# Fitting a minibinder to BrxF

The starting design is a 74-residue minibinder that rests its first two helices, and the loop between them, against BrxF, a P-loop-containing protein of the bacterial BREX-3 system.

Target sequence: MKLLSTLIKSFNVNMDLLKKITIPIIFCSLEPRLIKLIDECKYQKLSLNLELSKTLLKKEIHNRTQFVTDEVMEIVNSKHGPIFLIDYEMLFDPRYQIDVIKLFCELSRKTQIIVKWCGTFEDNHLIFATPDYSDYHSYNINNYQIICVN

Starting design: MSREELKQYSVRTKKVFFELMYEQMPKESRENLREQIKEAGISKEDIETLAEELSKDPKYKELAEELKKVAEEE

Predicted starting complex, target first:
């Protein structure tokens, strides 16, 4: 299967795109114009670090990977409407063994999802941390159906 | 997350750890903030970086000040 990732510039992002997406948009940078457009399109900010920490404290988790992804899906689905994901670094914990970009794609099947990338972007890779840390991750955007804005 | 595991995580994840700890801490317990920072066992260099980053947000001003104090003791 040929993957259909797209890398675009911030000036190519307009309201029509934000209202019609069916795959995630991942912003590698975010300027005031884009923030205003996102707000005008009624995207709801969602801080997953905070929401997950509340939920995981209430449960003793035996199979953390399965429970974490299920909790993320429940949190997102409860919001009813387009979601702007921020603050999700917890998902990179190597103990969870989550492909975070794949998770964004799975969320986008029911909910319009945009994300502010919390790491760096180089050579078509979305990068979190550096290789010397246990929570390091690098994602080749060509392996996913996403739109990257750089 | 254990102290040994936290040391192996990126500075950005360490920042999230302290933000969540601070937000979940009862206001009357915030006098113990300095000791909780010390118990995390992270390097002076990381503490200094975290203090600088957190000082940019007024919400975390107290946390940033305590991080600076811990870094000065080491």
């Amino acid at each position: 299967m040929k993957l259909l990732s797209t890398l675009i510039k911030s000036f190519n992002v307009n309201m029509d795109l934000l209202k019609k997406i069916t795959i995630p948009i991942i912003f590698c940078s975010l300027e005031p114009r884009l923030i205003k457009l996102i707000d005008e399109c009624k995207y709801q900010k969602l801080s997953l670090n905070l929401e997950l920490s509340k939920t995981l404290l209430k449960k003793e988790i035996h199979n953390r990977t399965q429970f974490v992804t299920d909790e993320v899906m429940e949190i997102v689905n409860s919001k009813h409407g387009p979601i702007f994901l921020i603050d999700y670094e917890m998902l990179f914990d190597p103990r969870y063994q989550i492909d975070v970009i794949k998770l964004f794609c799975e969320l986008s099947r029911k909910t319009q999802i945009i994300v502010k990338w919390c790491g760096t972007f180089e050579d078509n890779h979305l990068i979190f941390a550096t290789p010397d840390y246990s929570d390091y991750h690098s994602y080749n955007i060509n392996n996913y159906q996403i739109i990257c804005v750089n | 997350m254990s102290r040994e595991e936290l040391k192996q995580y990126s500075v950005r994840t360490k920042k999230v750890f302290f933000e969540l700890m601070y937000e979940q801490m009862p206001k009357e317990s915030r006098e113990n903030l300095r000791e909780q920072i010390k118990e995390a066992g992270i390097s002076k260099e990381d503490i200094e970086t975290l203090a600088e980053e957190l000082s940019k947000d007024p919400k975390y001003k107290e946390l940033a000040e305590e991080l600076k104090k811990v870094a000065e003791e080491e």

On the binder's first helix, E5 forms a salt bridge with target R95, and Q8 hydrogen bonds to target S134. Loop residues Y9 and S10 reach target D93 and D135, respectively. The second helix lays R12, T13, V16, L20 and Q24 along a target surface running from F128 and D135 past E89 to L50 and S53.

All structures and outcomes here are computed rather than measured, with binding changes reflecting how a structure prediction model rates each interface. Each variant is made from, and compared with, the best design so far, called the working design.

## The loop and the second helix

What happens with Y to L at position 9 and V to G at position 16? Y9 hydrogen bonds to target D93 and lies against P94 and S134, while V16 rests on target N49 and E89.

Prediction: Binding is greatly reduced, and the model finds no reliable placement for the binder. Leucine lacks tyrosine's hydroxyl and glycine can loosen a helix, so either swap could be responsible.

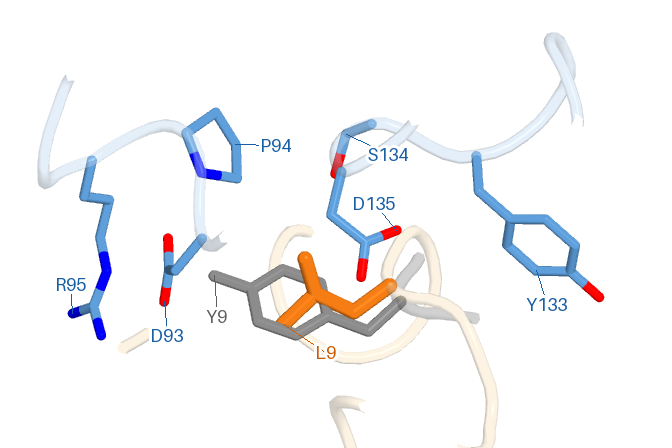
Y to L at position 9 near target D93, P94 and S134, with the old side chain gray, the new one orange and target residues blue. Dashes in these pictures mark polar contacts in a single prediction; the text follows the consensus of the predictions, so the two can differ.

How about R to P at position 12? The arginine forms a salt bridge with target E89, hydrogen bonds to the target's C118 backbone and leans on its F128.

Prediction: Binding improves, and this becomes the working design. Proline keeps only the contact with target F128, so the contacts do not explain the gain. Its rigid ring may help shape the beginning of the second helix.

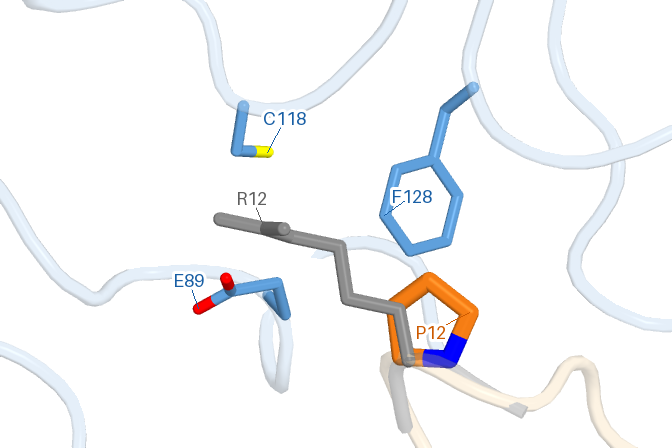
R to P at position 12, with target E89, C118 and F128.

What follows from L to Q at position 20 and Q to A at position 24? L20 sits against target L50 and S53, and Q24 hydrogen bonds to that serine.

Prediction: The variant is expected to be a weaker binder. Q20 only grazes target N49, S53 and M90, and A24 makes no lasting contact. Q8 also loses a hydrogen bond to target S134, and V16 leaves target E89, suggesting a looser fit overall.

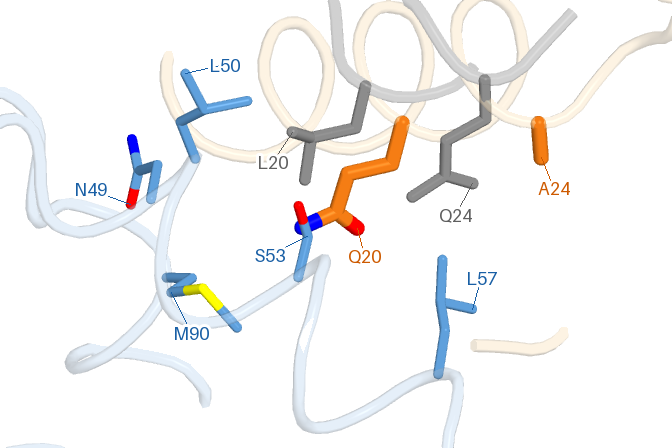
L to Q at position 20 and Q to A at position 24, with target N49, L50, S53 and M90.

What about Q to K at position 8 and E to Q at position 19? Q8 hydrogen bonds to target S134, while E19 has no regular partner on the target.

Prediction: Binding is essentially unchanged, and neither swap is kept. K8 preserves the backbone-to-backbone bond with target S134, which may be why a different side chain is tolerated.

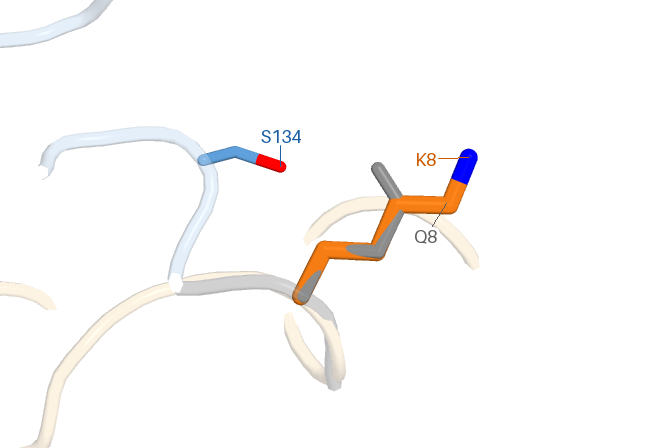
Q to K at position 8, beside target S134.

How does L to R at position 20 fare? It replaces the leucine lying against target L50 and S53.

Prediction: Binding drops sharply. Arginine touches only target S53, and a long, charged side chain probably suits this partly nonpolar patch poorly.

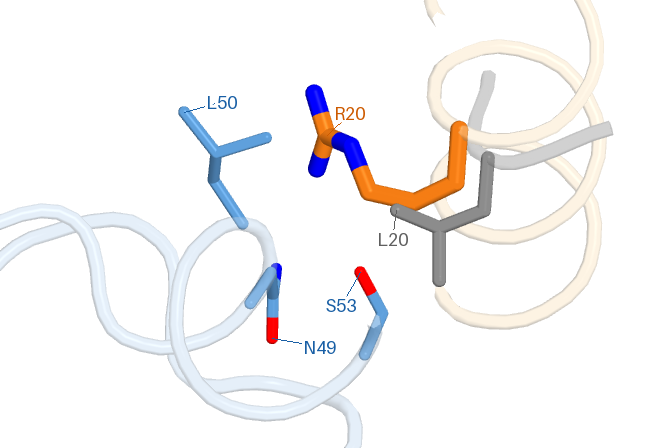
L to R at position 20, with target N49, L50 and S53.

What if Y to K at position 9 accompanies L to I at position 20? In the working design, Y9 bonds to target D93 and rests on P94, S134 and D135, while L20 meets target L50 and S53.

Prediction: Binding is reduced. K9 hydrogen bonds to target S134 and touches D135 but misses D93, and I20 keeps only target S53. Either swap could contribute.

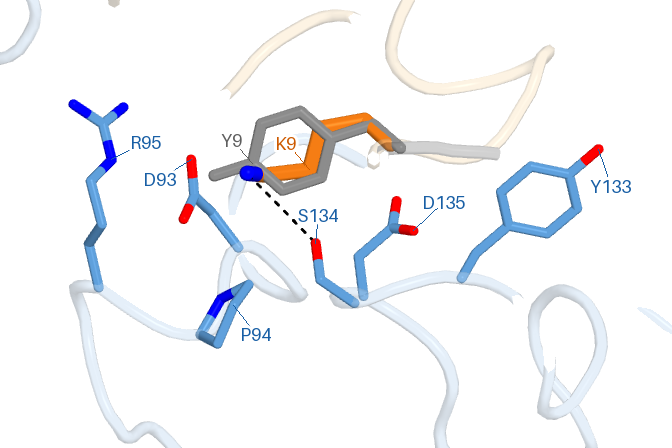
Y to K at position 9, with target D93, S134 and D135.

What comes of T to E at position 13 and V to Y at position 16? T13 hydrogen bonds to target D135, and V16 nestles against target N49 and E89.

Prediction: A much weaker binder is expected, with no dependable docking position. Glutamate may be repelled by target D135, and tyrosine may be too bulky for valine's place.

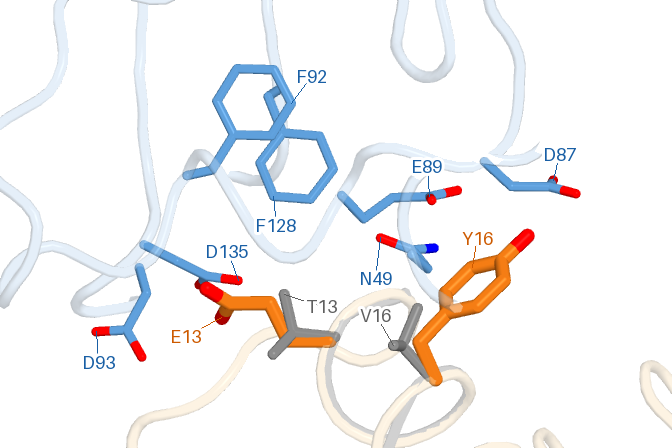
T to E at position 13 and V to Y at position 16, laid onto the working design's pose near target N49, E89 and D135.

## The first helix, the loop and their neighbours

What is the effect of E to V at position 5 and Y to F at position 9? E5 now only brushes target R95, while Y9 hydrogen bonds to target D93.

Prediction: Binding falls steeply, and the binder's placement becomes uncertain. Phenylalanine keeps the ring but lacks the hydroxyl, hinting that the polar contact matters, though the lost charge at position 5 may count too.

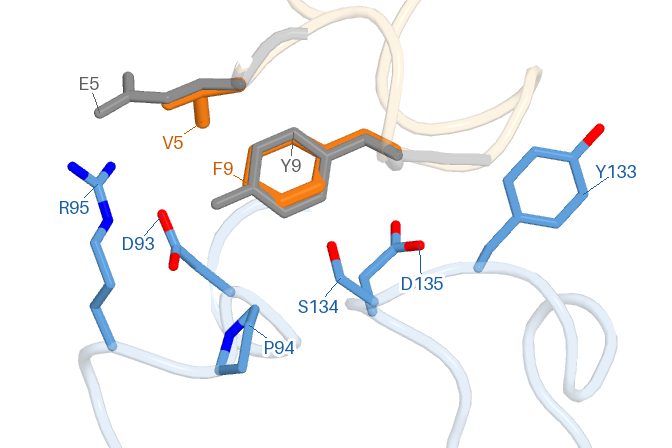
Y to F at position 9 and E to V at position 5, with target D93, P94 and R95.

How about P to V at position 12 with V to Y at position 16? P12 leans on target F128, and V16 on target N49 and E89.

Prediction: Binding is greatly reduced, and no trustworthy complex emerges. Both variants carrying Y16 behave this way, which suggests crowding, although neither tests it alone.

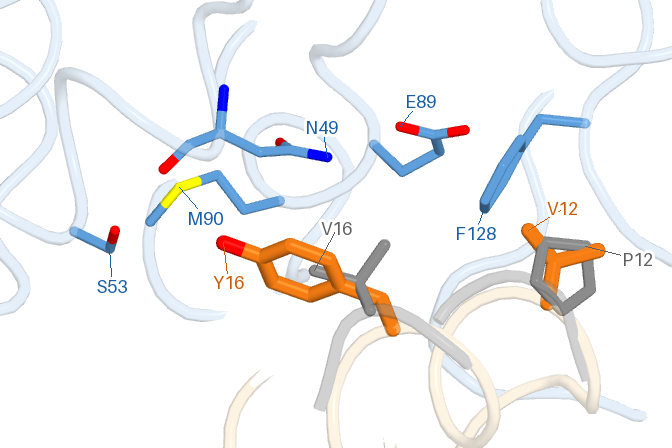
V to Y at position 16 and P to V at position 12, with target N49, E89 and F128.

What happens when Q to K at position 8 joins Y to L at position 9? The old residues hydrogen bond to target S134 and D93, respectively.

Prediction: This is expected to be a weaker binder. K8 retains its backbone-to-backbone bond, but L9 touches only target D135, and V16 and L20 lose target E89 and L50. Since K8 is tolerated in an earlier variant, leucine is the likelier cause.

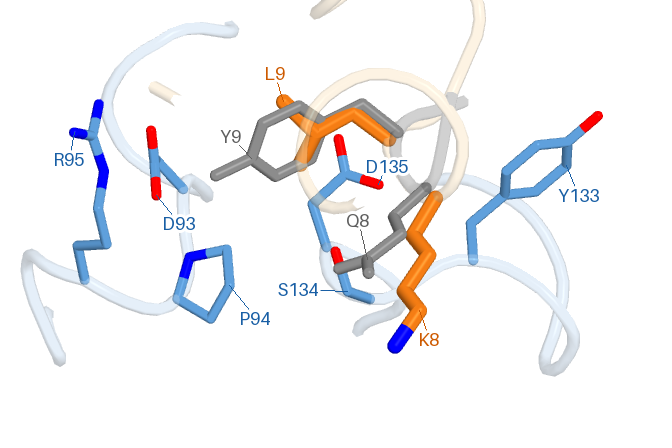
Y to L at position 9 and Q to K at position 8, with target D93, S134 and D135.

What does E to L at position 5 do alone? The glutamate makes only glancing contact with target R95.

Prediction: Binding is reduced, even though leucine settles against target R95. A negative charge near that arginine may be worth more than added nonpolar contact.

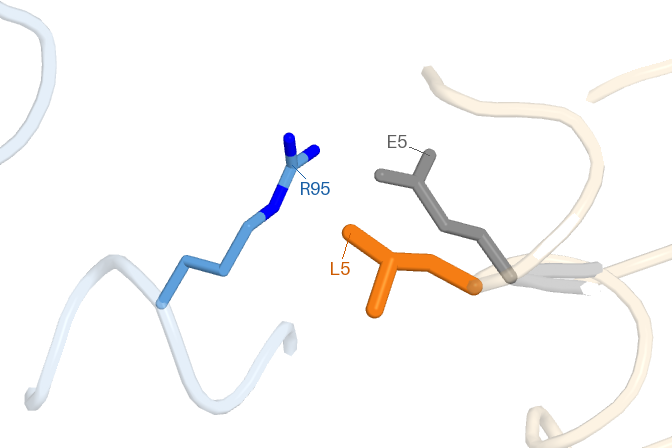
E to L at position 5, beside target R95.

And Y to L at position 9 with L to A at position 20? Y9 bonds to target D93, and L20 covers target L50 and S53.

Prediction: Weaker binding is expected. L9 reaches only target D135, and A20 merely skims target L50, S53 and L57. S10 also loses target A129, and V16 loses target E89. Both smaller side chains probably leave the surface less well filled.

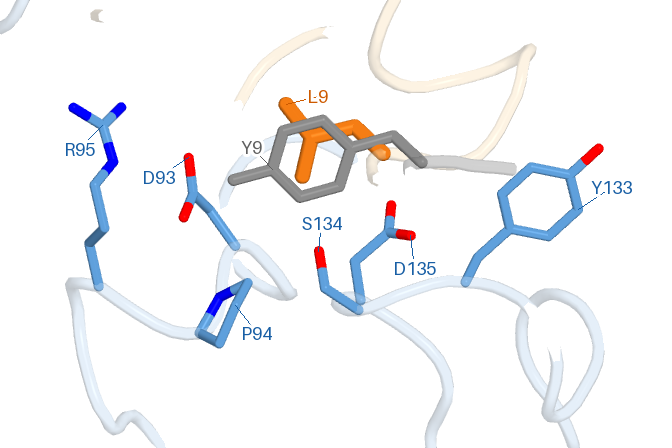
Y to L at position 9, with target D93, P94 and D135.

How does Y to S at position 9 fare with L to I at position 20? The tyrosine spans target D93, P94, S134 and D135, and the leucine meets target L50 and S53.

Prediction: Binding is sharply reduced, and the model cannot place the binder with confidence. Serine is probably too short to cover tyrosine's site.

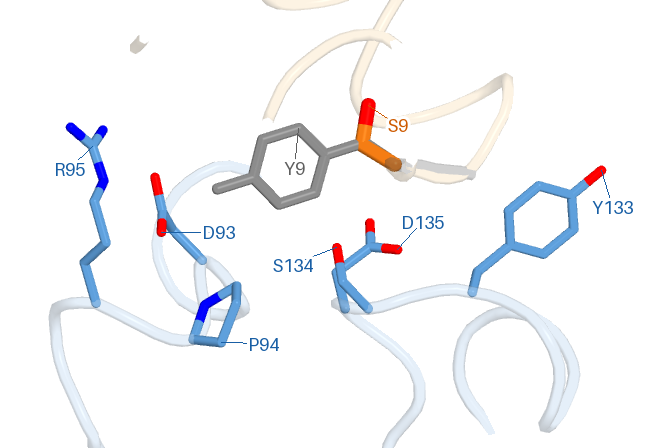
Y to S at position 9, with target D93, P94 and S134.

What about Y to R at position 9 with L to I at position 20? Again, Y9 starts out bonded to target D93, with L20 against target L50 and S53.

Prediction: The variant is expected to be a stronger binder, and both swaps join P12 in the working design. R9 forms a salt bridge with target D93, hydrogen bonds to S134 and lies against P94 and D135, despite the like charge of target R95 nearby. I20 touches target S53.

The K9 and S9 variants also carry I20, so the advantage over them belongs to arginine. Its long side chain and broad charged tip likely let it engage target D93 and S134 together. Isoleucine's own effect remains unknown.

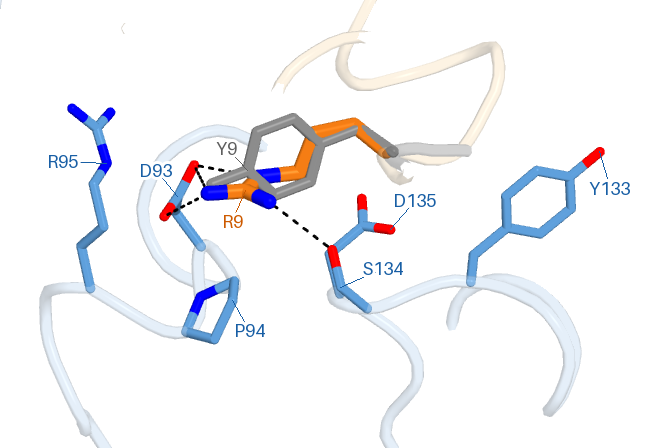
Y to R at position 9, with target D93, P94, R95, S134 and D135.

## Around the target's L50

What follows from L to V at position 50 and Y to F at position 60? The binder's own L50, in its fourth helix, has no consistent target contact, and Y60 lightly brushes the target's L50.

Prediction: Binding is improved, and both swaps enter the working design. V50 stays off the interface and F60 still only brushes target L50, but binder Q24 now rests on target L57. A small shift in the binder's helices might explain this, though neither swap can be credited alone.

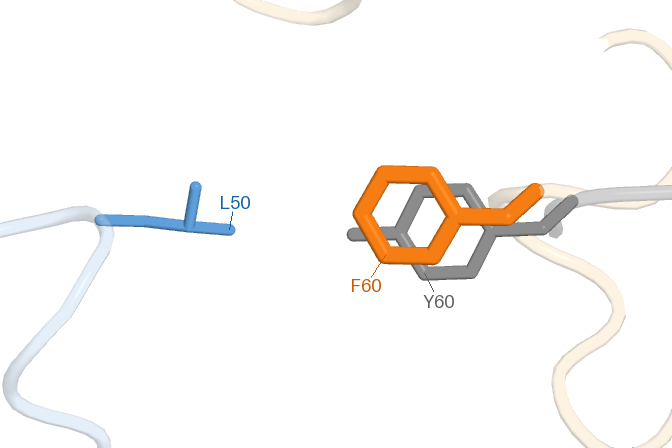
Y to F at position 60, beside target L50.

## The loop against the target's D135

What happens with R to K at position 9 and S to Q at position 10? R9 pairs with target D93, while S10 touches target Y133 and hydrogen bonds to target D135 through both backbone and side chain.

Prediction: Binding is greatly reduced, with no reliable bound arrangement, so the working design stands. Lysine may miss target D93 as before, and glutamine may be too large for serine's place.

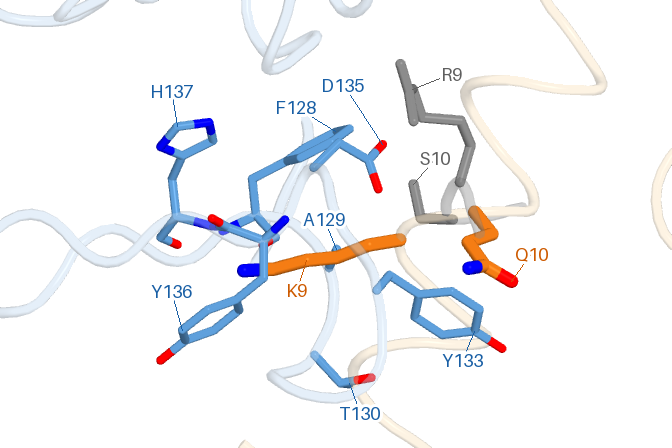
S to Q at position 10 and R to K at position 9, laid onto the working design's pose near target A129, Y133 and D135.

## The whole interface

The best design carries P12, R9, I20, V50 and F60, and is predicted to bind far more strongly than the starting design.

Final design: MSREELKQRSVPTKKVFFEIMYEQMPKESRENLREQIKEAGISKEDIETVAEELSKDPKFKELAEELKKVAEEE

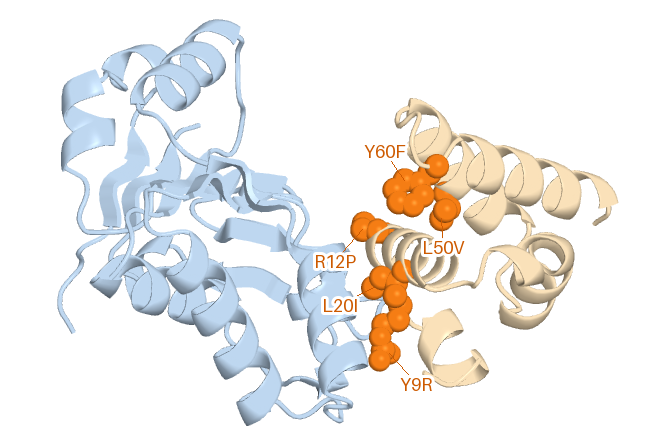
The whole final complex, with the target pale blue, the binder pale orange and side chains that differ from the start as orange spheres.

The predictions favor a polar binder loop matched to the target's aspartates. That means arginine at position 9 for target D93, with small, hydrogen-bonding S10 and nearby T13 for target D135. Position 8 appears to work mainly through its backbone, and position 5 prefers glutamate to leucine near target R95.

Along the second helix, they favor compact nonpolar side chains: proline at 12 on target F128, valine at 16 on target N49 and E89, and leucine or isoleucine at 20 on target S53. Binder E23 and Q24 extend the interface to target L50 and L57, and binder V50 and F60 help as a pair.

The clearest thing to avoid is arginine at position 20. With less certainty, because these swaps come paired with others, the predictions also disfavor a position 9 side chain that misses target D93, glutamine at 10, glutamate at 13, and glycine or tyrosine at 16.